A review of nanobody designs against the very short patch repair endonuclease of Eubacteriales

The feature that stands out on this target is a phenylalanine on the outer face of a helix, with an arginine close by. This greasy, aromatic spot with a positive charge at its edge faced the binder's first two loops. The third loop lay over a neighbouring strand. The target is the very short patch repair endonuclease from Eubacteriales, possibly one domain of it.

Target sequence: MRYRKNYKKLPGTPDIAITKYRIAIFCDSEFFHGYNWEIKKQKLGHNREYWIKKIERNMARDRENNFKLIAMDWIPMHFWGQEIQKHTGECVQAVEDLIFELQMSQFDVMISGTRDYIEDIKL

Starting nanobody: QVQLQESGGGLVQAGGSLRLSCVASGRISSSDLMVWFRQAPGKERKFVAAIQDGDTLYAESVKGRFTISRDNAKNTVHLQMNSLKPEDTAVYYCHSILRGPPSSYWGKGTQVTVSS

Every structure here, and every effect on binding, was computed by a structure prediction model scoring the interface; nothing was measured.

The phenylalanine is F67 and the arginine R63, on a helix with N66 and I70. In the starting model, the binder's L33, A50, Q52, D55 and L57 lay against F67, while D53 paired with R63. The third loop ran along P76, H78, F79 and W80, with R99 reaching D28 and D62. Each round tested its swaps on the current lead, and numbering is sequential along each chain.

Round one paired L33K in the first loop with L57D at the end of the second. L33K with L57D was likely a large setback, by prediction, and the start stayed the lead. Both leucines had packed on F67, and L33 also on N66 and I70. The model placed neither new side chain with confidence. Putting charge against a greasy surface probably cost binding, though the pair can't be split.

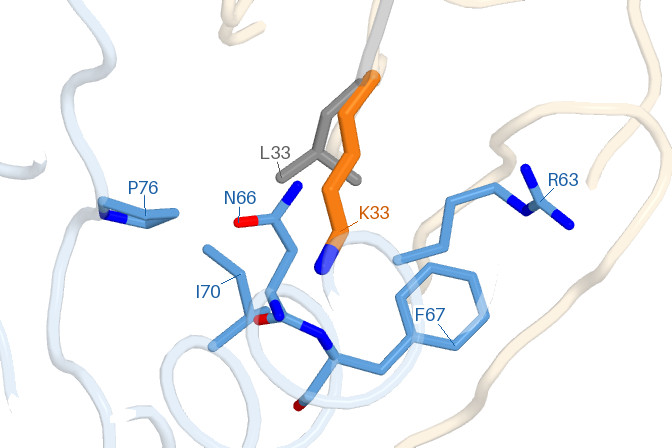
L33K laid onto the earlier design's pose, with the old side chain gray, the new one orange and target residues including N66, F67 and I70 blue. Here and below, any dashes link polar atoms that lie close in one sampled model; some don't hold up in repeat predictions, and the text doesn't count them.

Round two made two third-loop swaps, I97V and R99V. The I97V and R99V change was predicted to be neutral for binding, and the lead was unchanged. V97 still packed on P76. V99 lost the salt bridges to D28 and D62 but stayed against H78 and W80, so the remaining nonpolar contact may have made up for the missing charge.

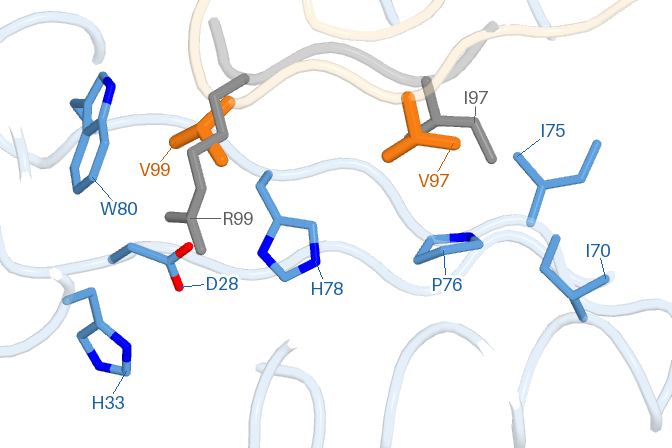
R99V and I97V beside D28, P76, H78 and W80 of the target.

Round three put larger aromatics into the second loop, A50Y and D53F. Second-loop A50Y and D53F in the binder: together, predicted to weaken binding to the target by a wide margin. The lead stayed put. A50 had been a small contact on F67, and D53 had held a salt bridge with R63. Neither replacement got a reliable position. Lost charge pairing and added bulk are both plausible causes.

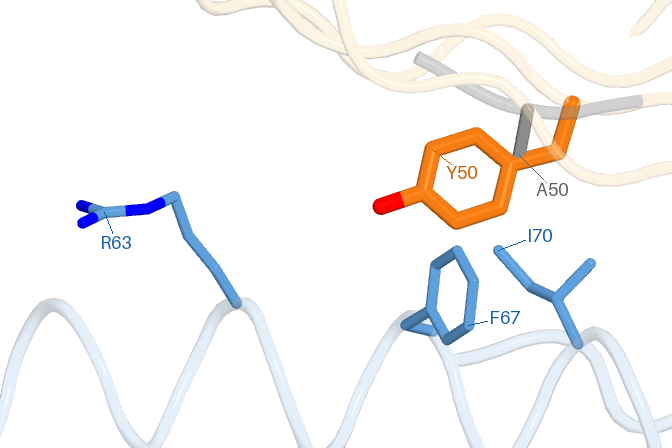
A50Y in the second loop, near R63, F67 and I70 of the target.

Round four tested L57A alone. The L57A variant's grip on the target was predicted to be tighter than before, by a clear step, and it became the current lead. A57 still packed on F67 with a much smaller side chain. L33 now reached P76 and I97 reached I75, while R99 lost its bridge to D62. Those shifts don't settle why the score rose, but the leucine's extra bulk was evidently not needed in the model.

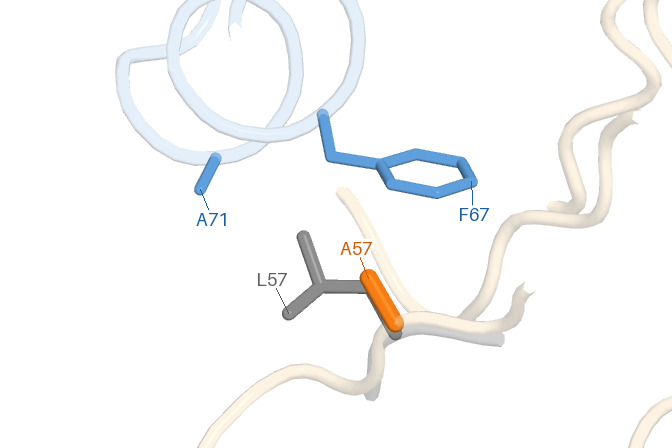
L57A at the end of the second loop, with F67 and A71 of the target.

Round five combined L33K with D55R. The pair was likely a large setback, as modelled, so the A57 design remained the lead. L33 had packed on N66, F67, I70 and P76; D55 had bridged R63 and touched F67. Neither new residue was placed with confidence. D55R would set positive charge near the target's own arginine, a likely source of repulsion, but L33K may have contributed as well.

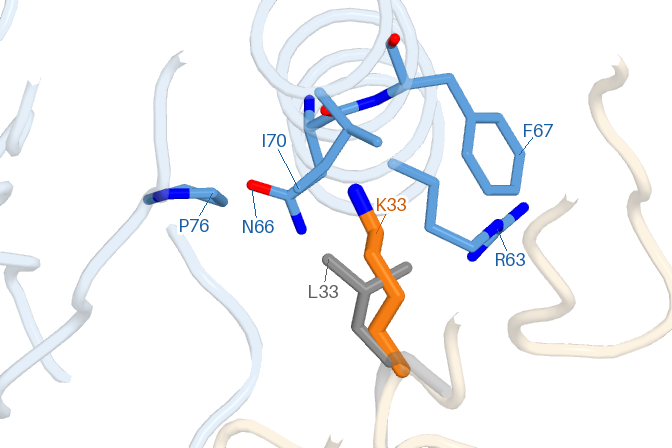
L33K laid onto the earlier design's pose, around N66, F67, I70 and P76 of the target.

Round six changed the middle of the third loop, G100P with P101F. The G100P and P101F change was predicted to hurt binding, plainly though not drastically, and was dropped. G100 had shared a backbone hydrogen bond with H78, which P100 did not keep. F101 left F79 and C91 for E83 and H87, and its backbone bonded to E83. The lost strand pairing may have outweighed the new contacts.

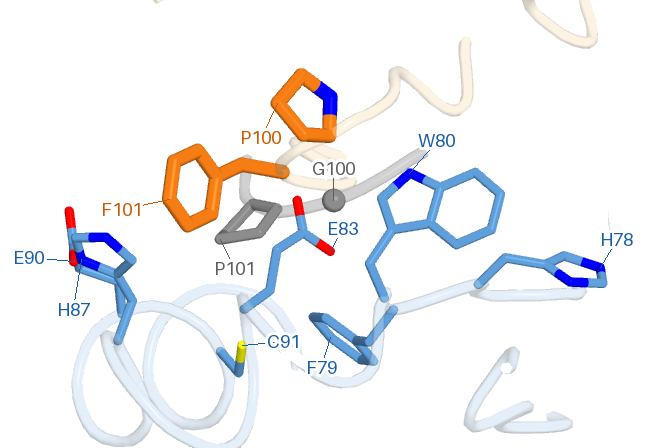
P101F and G100P against H78, F79, E83 and H87 of the target.

Round seven joined I51G, in the second loop, to S104I, late in the third. Loop swaps I51G and S104I in the binder: predicted to weaken binding to the target, by a plain amount. The lead held. I51 had made only slight contact with F67, and so did G51. I104 gained packing on L98, and R99 recovered its bridge to D62, yet H95 and I97 both came off I75. That loss may be part of the cost.

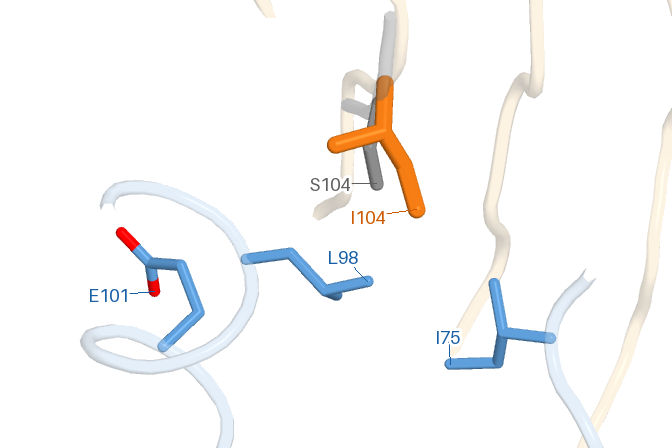
S104I near I75, L98 and E101 of the target.

Round eight put methionine at two third-loop positions, R99M and P101M. This variant's grip on the target was predicted to be no tighter or looser than before, and the lead stayed. M99 gave up the salt bridge with D28 and the packing on W80 but kept H78. M101 held F79, E90 and C91 and added E83. Flexible, nonpolar methionine may have replaced enough of the lost contact.

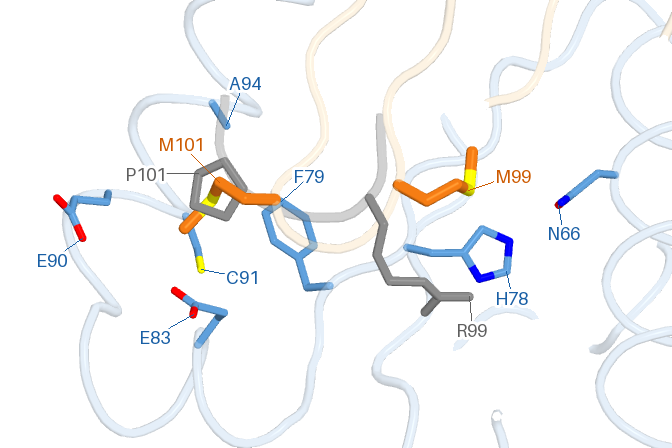
P101M and R99M, with H78, F79, E83 and C91 of the target.

Round nine returned to the second loop with A50F and I51R. The pair was likely a setback, and a large one in the predictions, so it was not kept. F50 did pack on N66, F67 and I70. Meanwhile L33, Q52 and D55 all lost F67, and R51 found no lasting partner. The larger ring probably crowded its neighbours off the same spot, though I51R could share the blame.

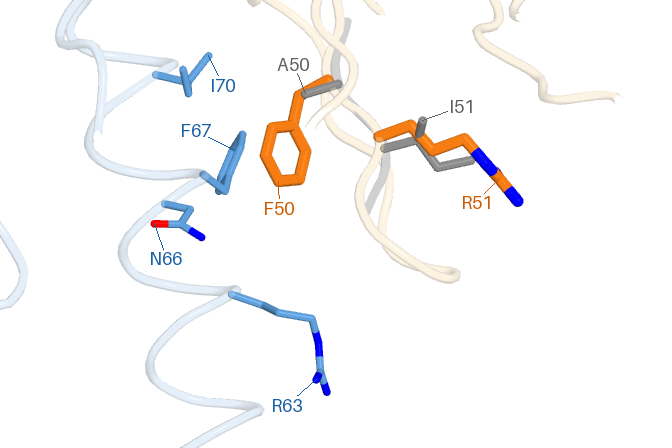
A50F and I51R facing R63, N66, F67 and I70 of the target.

Round ten brought G100S and P102G to the third loop. The G100S and P102G change was predicted to help binding, clearly, and the design carrying both became the current lead. S100 traded the backbone bond with H78 for a hydrogen bond to W80, and the backbone of G102 bonded to E83. P101 lost its packing on F79, E90 and C91. The new polar contacts may have repaid that, but the two swaps weren't separated.

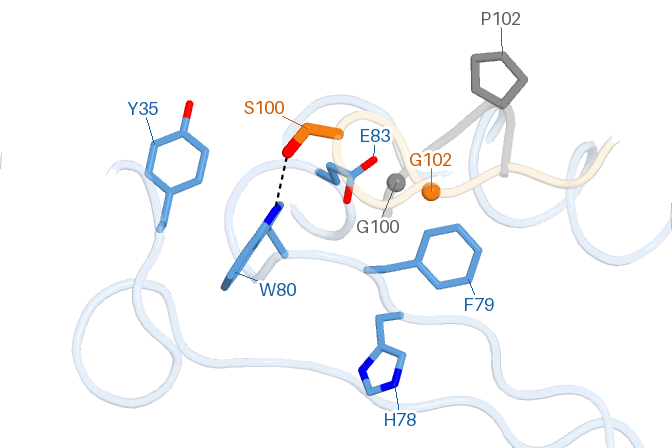
G100S and P102G, with the old binder laid onto the new pose, beside H78, W80 and E83 of the target.

Round eleven tested A57Y alone. Second-loop A57Y in the binder: predicted to leave binding to the target as is. A57 stayed in the lead. Y57 packed on F67 as the alanine had, and added A71. The extra aromatic surface brought no predicted gain, and the contacts don't show what offset it.

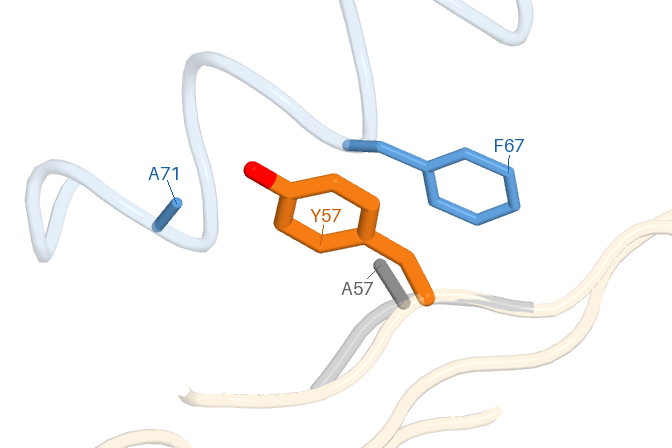
A57Y against F67 and A71 of the target.

Round twelve swapped R99Y and S104L in the third loop. The variant's grip on the target was predicted to be far looser than before, and the lead was kept. Y99 still packed on H78 and W80 and made hydrogen bonds to D28 and H78, but the salt bridge was gone. L104 packed on M77. L33 lost P76. These contacts alone don't explain so large a drop, and either swap could be behind it.

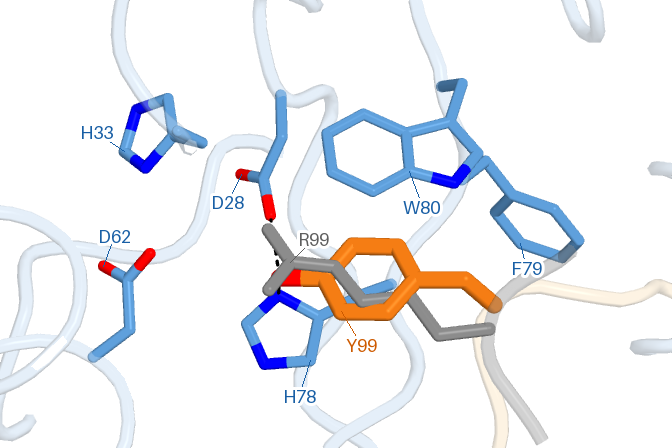
R99Y around D28, H78 and W80 of the target.

Round thirteen tested D55S alone. By prediction, D55S was likely a wash, and D55 stayed. The aspartate's salt bridge with R63 became a serine hydrogen bond to the same residue, and packing on F67 survived. A small polar side chain apparently served about as well here as a charged one.

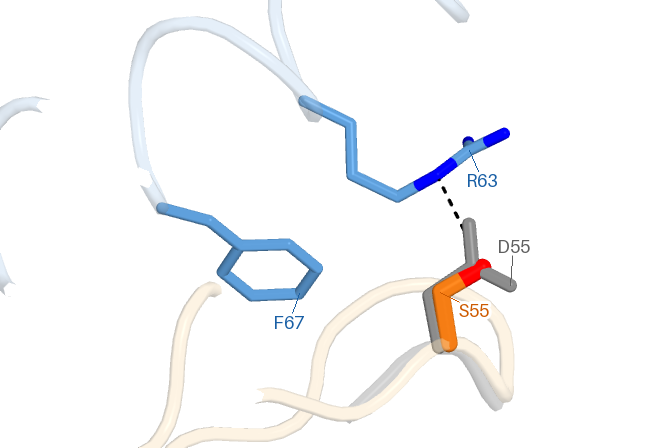
D55S beside R63 and F67 of the target.

Round fourteen paired L33V in the first loop with S103K in the third. The L33V and S103K change was predicted to help binding, by a clear step, and both swaps entered the current lead. V33 only grazed N66, F67 and I70, where the leucine had packed. K103 packed on A94, D55 gained contact with R63, and I97 moved from I75 to I70. The long lysine chain may have helped, but the pair was not tested apart.

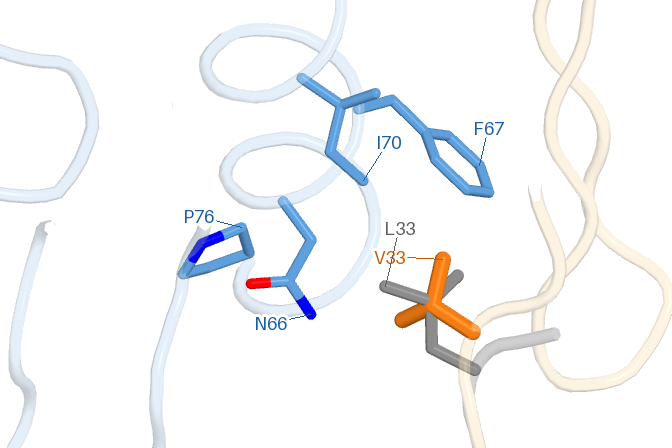
L33V near N66, F67, I70 and P76 of the target.

Round fifteen combined Q52L with S104A. Loop swaps Q52L and S104A in the binder: predicted to weaken binding to the target severely. Neither was kept. L52 still packed on R63 and F67 but could not hydrogen-bond to N66 as glutamine had. D53 also lost its salt bridge with R63. The lost polar contacts probably mattered most, though S104A remains a possible contributor.

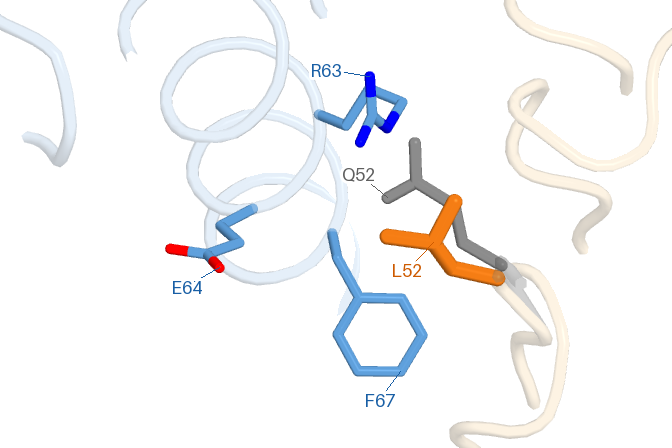
Q52L, with the old binder laid onto the new pose, near R63 and F67 of the target.

Round sixteen tested R99E alone. The R99E variant's grip on the target was predicted to be far looser than before, and R99 stayed. The arginine had bridged D28 and packed on H78 and W80; E99 barely met the two aromatics. Acid near the acidic D28 probably repelled it.

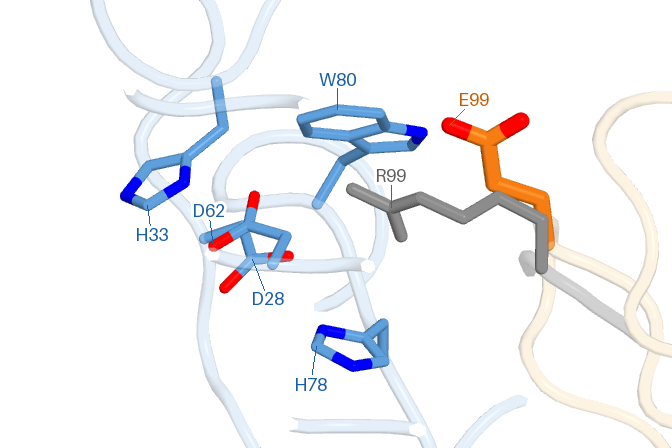
R99E beside D28, H78 and W80 of the target.

The lead after round fourteen was therefore the overall best, predicted to be far better than the start. It carried L33V, L57A, G100S, P102G and S103K.

Final design: QVQLQESGGGLVQAGGSLRLSCVASGRISSSDVMVWFRQAPGKERKFVAAIQDGDTAYAESVKGRFTISRDNAKNTVHLQMNSLKPEDTAVYYCHSILRSPGKSYWGKGTQVTVSS

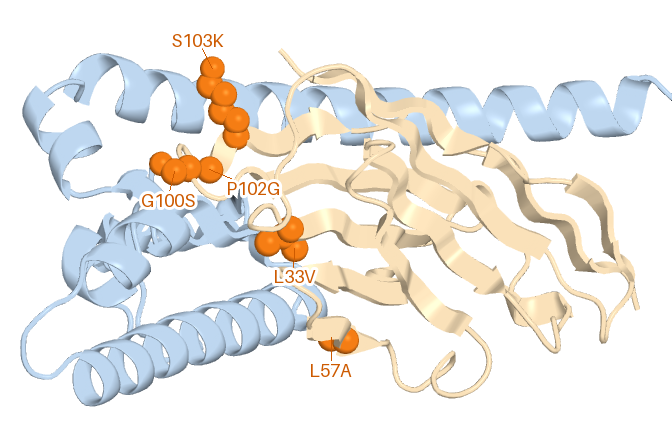
The whole final complex, target pale blue and binder pale orange, with the side chains that differ from the start as orange spheres.

For the next binder, the predictions favor a closely fitted second loop over F67 and R63. Position 50 should stay small, since both larger aromatics there came with large predicted losses, each alongside another swap. Position 52 wants a polar side chain that can reach N66. Position 53 is best left acidic to pair with R63, although its one replacement was tested in company. Position 55 can be aspartate or serine; arginine is a poor bet beside R63. At position 57, alanine beat leucine and tyrosine matched alanine, so size there matters less than keeping charge away from F67.

Position 33 suits a modest nonpolar residue, and lysine is best avoided, having appeared in two pairs that failed badly in the model. In the third loop, position 99 should meet H78 and W80 without negative charge. Arginine adds a bridge to D28, but valine and methionine held level in paired swaps, so that bridge looks useful rather than essential. Serine at 100 with glycine at 102, and lysine at 103, are worth keeping, with the caution that their separate contributions are unknown.